The starting design was a nanobody that sat against a largely helical surface of a HigA-family addiction module antidote protein from Burkholderiales, using its framework as well as all three CDR loops. Every effect described here, like every structure, came from computation and was never confirmed by experiment.

Target sequence: MTPMHNPPHPGAVLSDWLEGLDGITITAFAAHLGVTRATLSRILNGHASITPDIAIRLEEALGASREMWCGMQMAYDLWIAAQKPRKRIEPLARPATAVKKEDTTGA

Starting nanobody: QVQLQESGGGLVQAGGSLRLSCAASGSISSELFRGWYRQAPGKQREFVAISDKTVTAEAGSVKGRFTISRDNAKNTVYLQMNSLEPEDTAVYYCNVLLNLVFYWGQGTQVTVSA

Predicted structure:
């Protein structure tokens, strides 16, 4: 598996799914979900997240579970965040069971 | 951890058929999300078909030609691909979404010649 195979934005999955549903427009589907067309369009274009509220609405409308929609969004968000340059954060010291000062096996 | 193994890819002439299989090693609930995705060279990975609980869906580009199914006793998901076209040429991946983690197979190459 290569890095180019990162998870797709769940909006792209939803867009491709809707293309498989004959005759439904973005406008009609947004009305069916009870959201604005602008809200839905941003999701389909990958410019907005599927929130838990939207995931619940999608489960009701399409049957695929809210866990599927939210999980896809989380996986995408983690992948995207991991692609940005990051300064390493040092791990904090261990709690009161501190590391032995001189480890006789390998210190 | 879940390991997925795709098989069934190969070279086929346009108009032909292939059946892809994806076997899971390890314990996976039979009701968890299963999916097929594909990636052609230089393109983004795209959705092909999904099965989640009682729902199945196919992408518009493959509607009527591809069908997802599964055999829960064998912990295996299938993709039946009919009326193949050269535009279907890609590496096909199965996946499972479990506990917010995507598990992907290694992929199987499908090549459709004119």
């Amino acid at each position: 598996m290569t890095p180019m195979h990162n998870p797709p934005h769940p909006g792209a999955v939803l867009s491709d799914w809707l293309e498989g549903l004959d005759g439904i427009t973005i406008t009609a589907f947004a009305a069916h979900l009870g959201v604005t067309r602008a809200t839905l369009s941003r999701i389909l274009n990958g410019h907005a997240s599927i929130t838990p509220d939207i995931a619940i609405r999608l489960e009701e409308a399409l049957g695929a579970s809210r866990e599927m929609w939210c999980g896809m969004q989380m996986a995408y968000d983690l992948w995207i965040a991991a692609q940005k340059p990051r300064k390493r954060i040092e791990p904090l010291a261990r709690p009161a069971t501190a590391v032995k000062k001189e480890d006789t096996t390998g210190a | 951890q879940v390991q997925l193994q795709e098989s069934g890819g190969g070279l086929v002439q346009a108009g032909g058929s292939l059946r892809l299989s994806c076997a899971a090693s390890g314990s996976i609930s039979s009701e968890l999300f299963r999916g097929w995705y594909r990636q052609a060279p230089g393109k983004q990975r795209e959705f092909v078909a999904i099965s989640d609980k009682t729902v199945t869906a196919e992408a518009g580009s493959v509607k009527g030609r591809f069908t997802i199914s599964r055999d829960n006793a064998k912990n295996t998901v299938y993709l039946q691909m009919n009326s193949l076209e050269p535009e279907d040429t890609a590496v096909y991946y199965c996946n499972v979404l479990l506990n917010l983690v995507f598990y992907w197979g290694q992929g199987t190459q499908v090549t459709v010649s004119a």

With residues numbered sequentially along each chain, the binder's framework F47 lay against the target's V13, D16 and W17, and its Y37 against P8. Binder G60 and K63 hydrogen-bonded to the backbone of target D16 and G20, respectively. From CDR2, A57 rested on the target's W17 and D52 hydrogen-bonded to its S65. CDR1 placed F33 on target M68, while CDR3 set L97 against M68 and G71, and F102 against M72 and A75. Each candidate carried changes to the binder and was compared with the parent sequence, the best design up to that point.

The first candidate, A57L in CDR2, was predicted to boost binding. Alanine had reached only the target's W17, whereas leucine also met A64 and W69, probably filling nonpolar space that a methyl group left empty. The pose shifted too, bringing binder L100 onto target L78 and drawing binder I50 from W17 and M68 toward V13. L57 passed into the parent sequence.

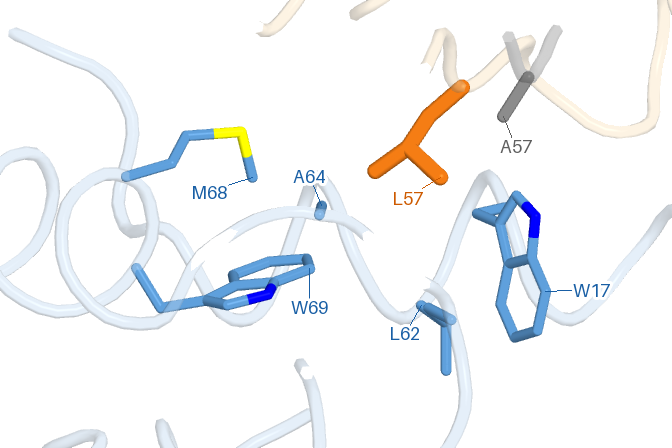
A57L beside target W17, A64 and W69, with the old side chain gray, the new one orange and target residues blue. These views use one predicted model apiece and draw its polar contacts as dashes; a bond that most other predictions lack is treated as absent in the text.

Combining L57V with the CDR3 change F102V was predicted to diminish binding. V57 kept the target's W17 and A64 but fell short of W69. F102 had spread across target P7, P8, M72 and A75, of which valine retained only P7. Both changes gave up nonpolar contact, so either could have been responsible, and neither was kept.

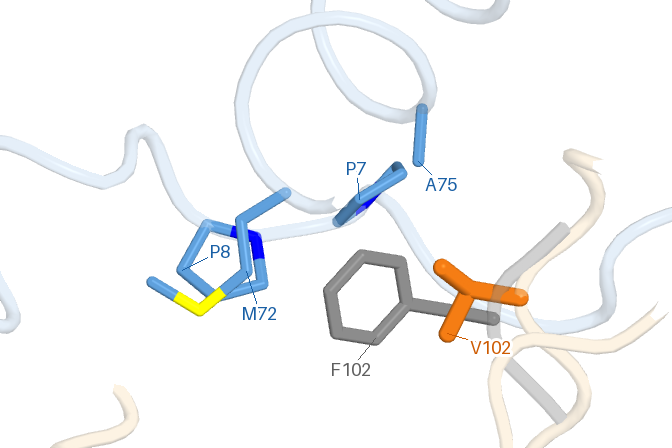
F102V with target P7, P8, M72 and A75.

L100F and V101R, both in CDR3, brought a predicted boost in binding. L100 had touched the target's M74 and L78, while the new ring lay on M74 and G71. Glycine leaves a helix surface open, which may suit a flat aromatic group. Neither valine nor arginine at 101 held a steady contact, making F100 the more visible explanation, though the two were not separated. Both were carried forward.

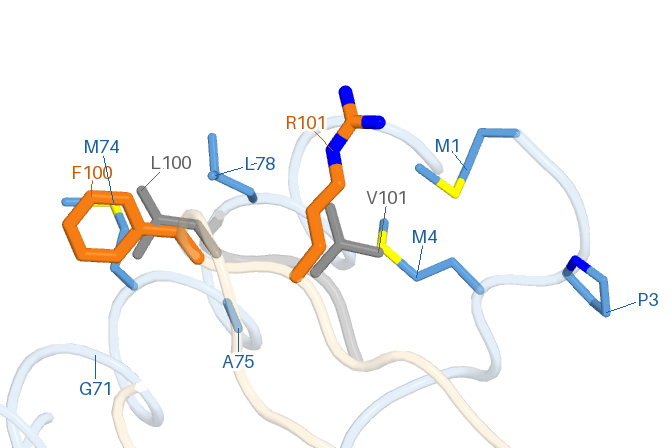
L100F and V101R near target M4, G71, M74 and L78.

With E58V and A59I in CDR2, binding was predicted to diminish sharply. V58 lost the glutamate's faint contact with target W17. A59 had grazed D16 and W17, and isoleucine pressed on D16 alone. Binder F47 also lost W17, and binder D52 lost M68, suggesting that added bulk at 59 may have disturbed the neighboring fit. The pair was dropped.

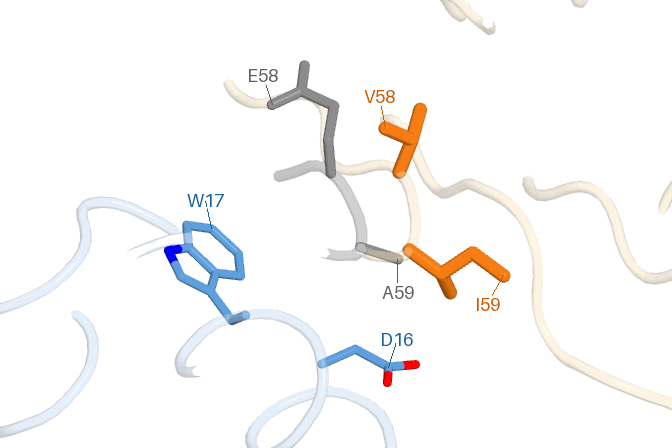
A59I and E58V alongside target D16 and W17.

The candidate carrying A59H and R101I was predicted to diminish binding greatly. Histidine leaned on the target's D16, while position 101 still had no steady partner. Binder L57 meanwhile came away from target A64 and W69. A larger residue at 59 had again coincided with losses nearby, consistent with limited room there, and the parent sequence stood.

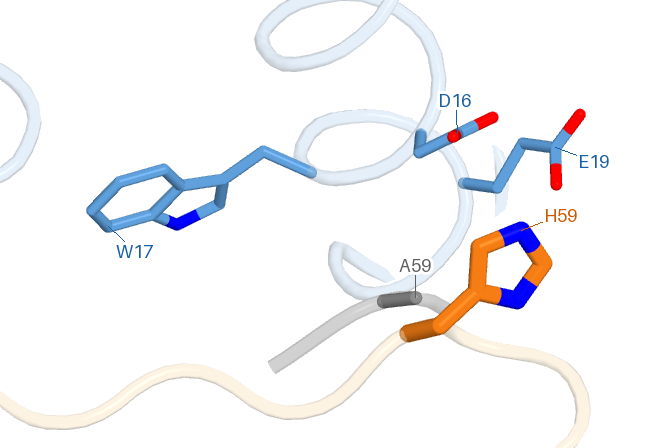
A59H with target D16, W17 and E19.

Next came I50A in CDR2 with F102D, which were predicted to diminish binding steeply. I50 had lightly touched the target's V13, M68 and M72, and alanine held none of them. Aspartate at 102 merely grazed A75, replacing a ring that had covered P7, M72 and A75 with a charge poorly suited to nonpolar surroundings. Binder F47 also slipped off target D16 and W17. Both changes were discarded.

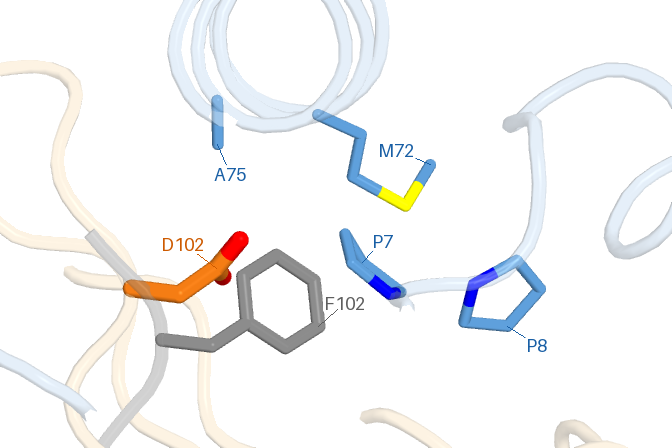
F102D facing target P7, P8, M72 and A75.

F33P in CDR1, together with L57M, was predicted to boost binding. Proline kept the target's M68 but gave up the phenylalanine's contact with M72, and methionine met the same W17, A64 and W69 as leucine. These contacts did not explain the gain, although proline may have stiffened the loop. Both changes entered the parent sequence.

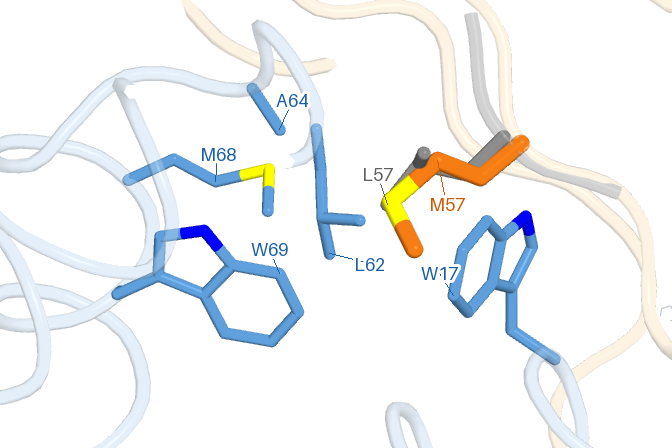
L57M among target W17, A64 and W69.

For D52G with L97V, binding was predicted to diminish drastically. No reliable pose emerged, so new contacts could not be read. In the parent sequence, D52 had hydrogen-bonded to both the side chain and the backbone of target S65, and L97 had rested on M68, G71 and M72. Removing a polar anchor while shortening a nonpolar one was plausibly too much, and the candidate was set aside.

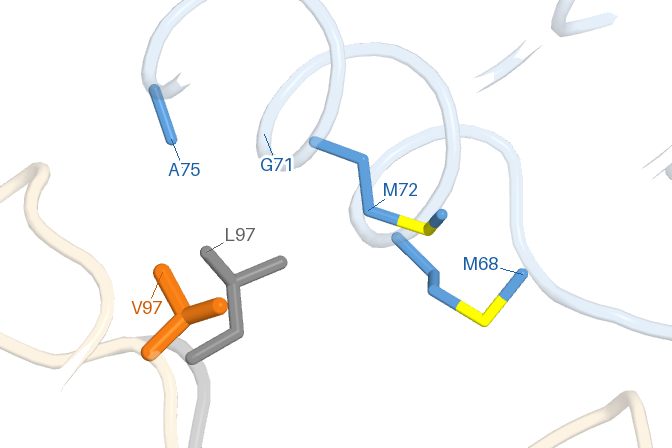
L97V, laid onto the parent's pose, with target M68, G71, M72 and A75.

Pairing L97V with another CDR3 change, Y103D, was predicted to diminish binding severely. Valine only brushed the target's G71, M72 and A75, where leucine had sat firmly on M68, G71 and M72. Position 103 had no steady contact in either form. Lost reach at 97 seemed the likelier cause, though the new charge could have contributed. Neither change was retained.

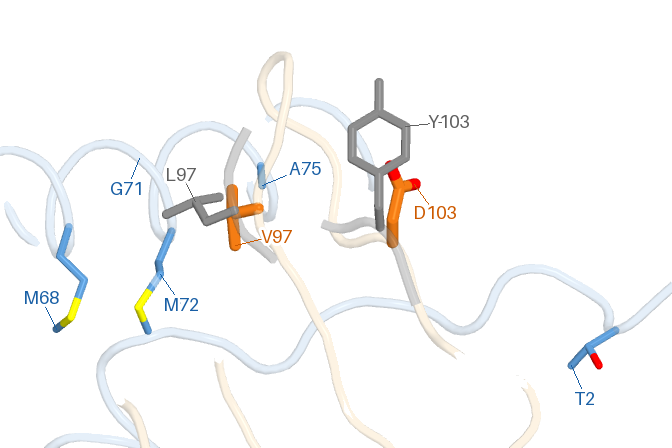
L97V and Y103D with target T2, M68, G71 and M72.

A candidate with L97S and Y103T was predicted to diminish binding. Small, polar serine lost the leucine's hold on target M68, G71 and M72, and threonine, like tyrosine, found no steady partner. The parent sequence remained. The contacts did not show why this pair cost less than the preceding one, a reason not to blame position 97 alone.

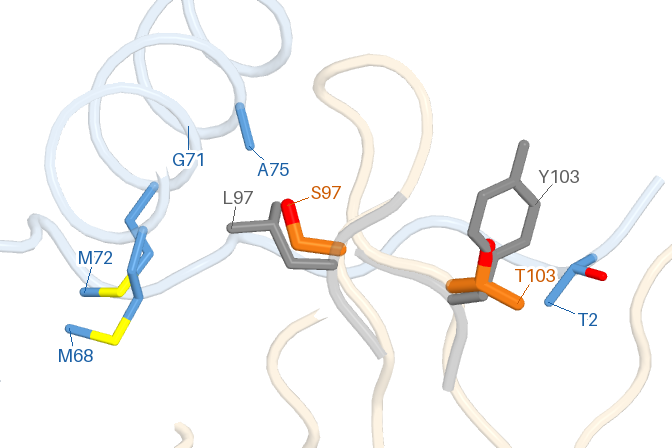
L97S and Y103T with target T2, M68, G71 and M72.

Two CDR2 changes, D52E and M57L, were together predicted to boost binding. Glutamate preserved the hydrogen bonds to target S65 and the contact with M68, and its longer chain also lay against S65. Leucine held W17 and W69, though not the A64 that methionine had touched. A snugger fit around S65 was a plausible source of the gain, but the credit could not be divided. Both joined the parent sequence.

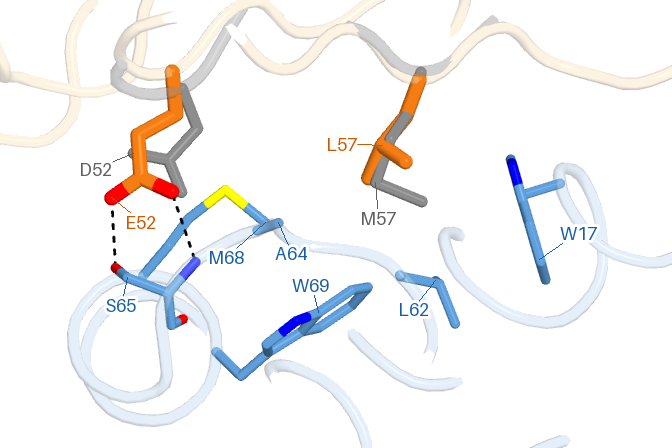
M57L and D52E near target W17, S65, M68 and W69.

F102H alone was predicted to leave binding essentially unchanged. Histidine touched the target's P7, M72 and A75 more lightly than phenylalanine had, and also grazed M4. A flat ring, even a more polar one, apparently served this site adequately. With nothing gained, F102 stayed.

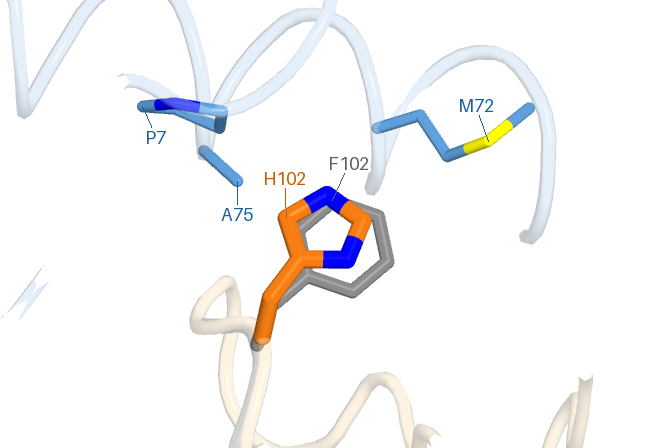
F102H against target P7, M72 and A75.

L57V with R101G was predicted to diminish binding markedly. Valine once more kept target W17 and lost W69, while binder V55 moved from target A64 to W17. R101, which by now brushed the target's M4 and A75, gave way to a glycine that grazed only A75. Short reach at 57 and a looser CDR3 were both possible causes, and the candidate was rejected.

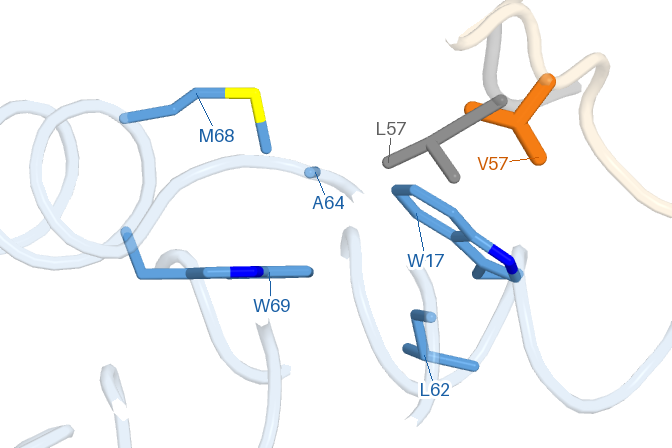
L57V with target W17, A64 and W69.

E52P and L97E produced a candidate in which binding was predicted to diminish dramatically. It had no dependable pose. Proline could not supply the side-chain hydrogen bonds that E52 had made to target S65, and glutamate put a charge where L97 had lain on G71 and M72. Either mismatch might have unseated the binder, so the parent sequence was kept.

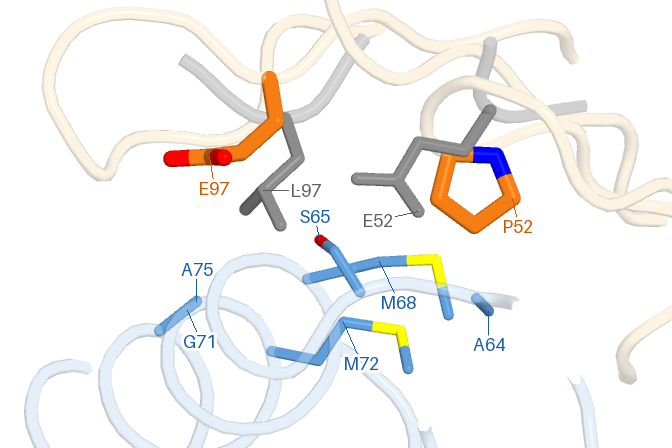
L97E and E52P, laid onto the parent's pose, with target S65, M68, G71 and M72.

The CDR2 change V55I, made with R101P, was predicted to diminish binding heavily. Isoleucine kept the target's G63 but lost A64, and proline gave up the arginine's light contacts. Elsewhere in CDR3, L97 left target G71 and M72, F100 left G71, and L98 settled on E67 and M68. This rearrangement suggested that proline had distorted the loop, though V55I could not be cleared. Neither was adopted.

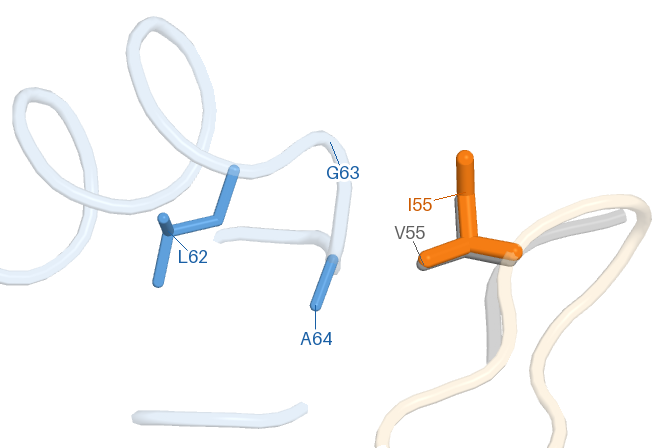
V55I beside target L62, G63 and A64.

When A59T accompanied F102L, binding was predicted to diminish substantially. Threonine grazed the target's D16 but no longer W17. Leucine kept P7 and A75 yet missed M72, which binder L97 also lost. Nonpolar character alone may not have replaced the ring at 102, although enlarging residue 59 could equally have hurt. The parent sequence was unchanged.

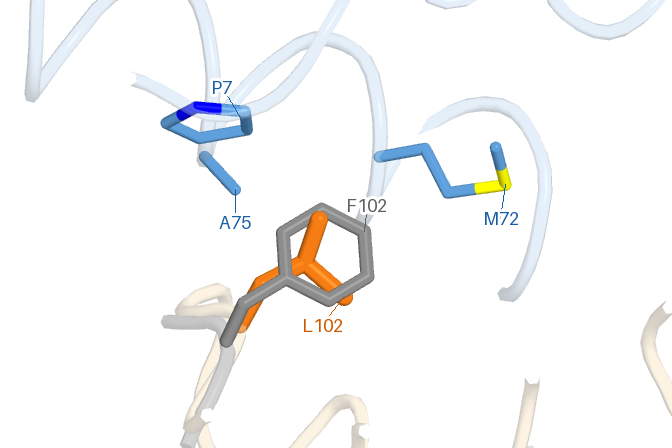
F102L with target P7, M72 and A75.

L57I plus L97M was predicted to diminish binding by a wide margin. Isoleucine, which like valine branches close to the backbone, touched target W17 but not W69. Methionine kept the leucine's contacts with G71 and M72 and added M68. The visible loss thus lay at 57, hinting that shape mattered as well as size, though M97 may have had its own cost. Both were dropped.

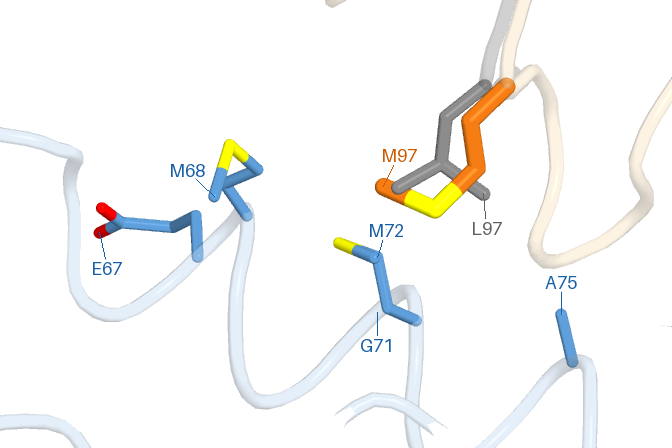
L97M near target E67, M68, G71 and M72.

On its own, I50Y was predicted to diminish binding strongly. Isoleucine had skimmed the target's V13, M68 and M72, whereas tyrosine bore on M72 alone. The bulky ring and its hydroxyl probably fitted poorly in this nonpolar space, so even a lightly touching position could be intolerant of change. I50 was retained.

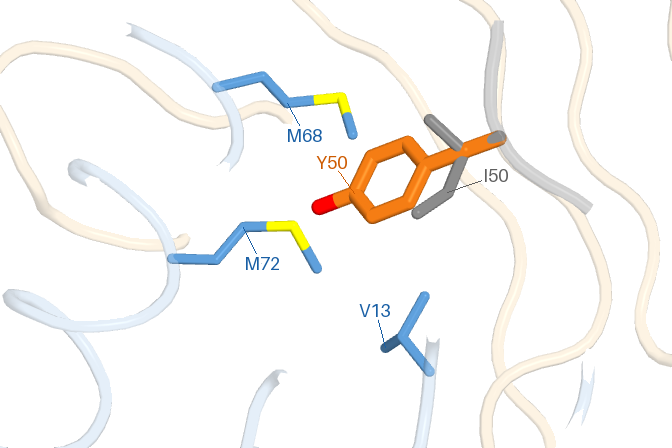
I50Y among target V13, M68 and M72.

The single change R101M made no appreciable difference to predicted binding. Arginine had brushed the target's M4 and A75, and methionine brushed only A75. The positive charge therefore seemed dispensable at this peripheral position, and the parent sequence kept R101.

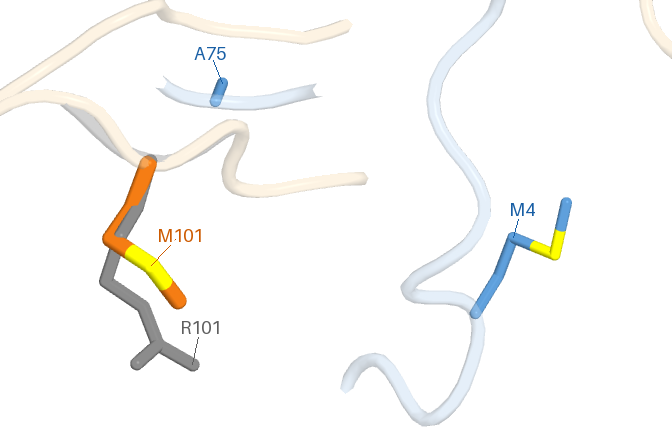
R101M with target M4 and A75.

The best design overall was the candidate that introduced D52E and restored L57. It differed from the start by F33P, D52E, A57L, L100F and V101R, had a confidently modelled interface, and was predicted to bind far better than the starting nanobody.

Final nanobody: QVQLQESGGGLVQAGGSLRLSCAASGSISSELPRGWYRQAPGKQREFVAISEKTVTLEAGSVKGRFTISRDNAKNTVYLQMNSLEPEDTAVYYCNVLLNFRFYWGQGTQVTVSA

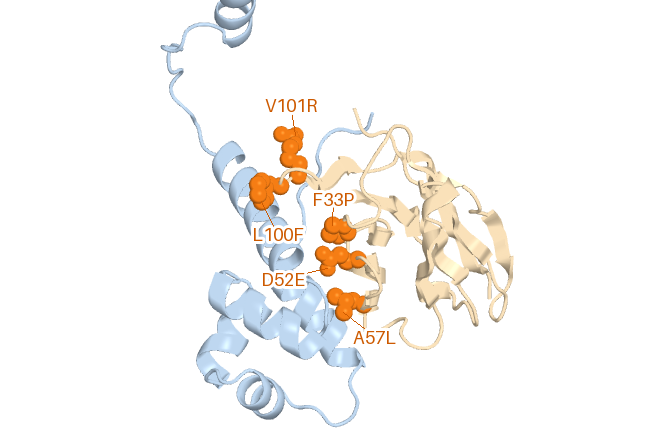
The whole final complex, with the target pale blue, the binder pale orange and side chains that differ from the start as orange spheres.

Taken together, the predictions favored well-fitted nonpolar side chains on the target's helices, flanked by hydrogen bonds. Binder position 57 did best with leucine or methionine, which reached both target W17 and W69. At binder 52, an acidic side chain bonded to target S65, with glutamate in the best design. In CDR3, the favored residues were leucine at 97 over target G71 and M72, phenylalanine at 100 over G71 and M74, and an aromatic ring at 102 over P7, M72 and A75. Binder P33 sat on target M68, while framework F47, G60 and K63 held the target's stretch from V13 to G20. Binder 101 accepted arginine or methionine.

The clearest thing to avoid was tyrosine at binder 50. Other warnings came from paired changes and were less certain: valine or isoleucine at 57, residues larger than alanine at 59, replacements for leucine at 97, non-aromatic residues at 102, and glycine or proline at 52 or 101.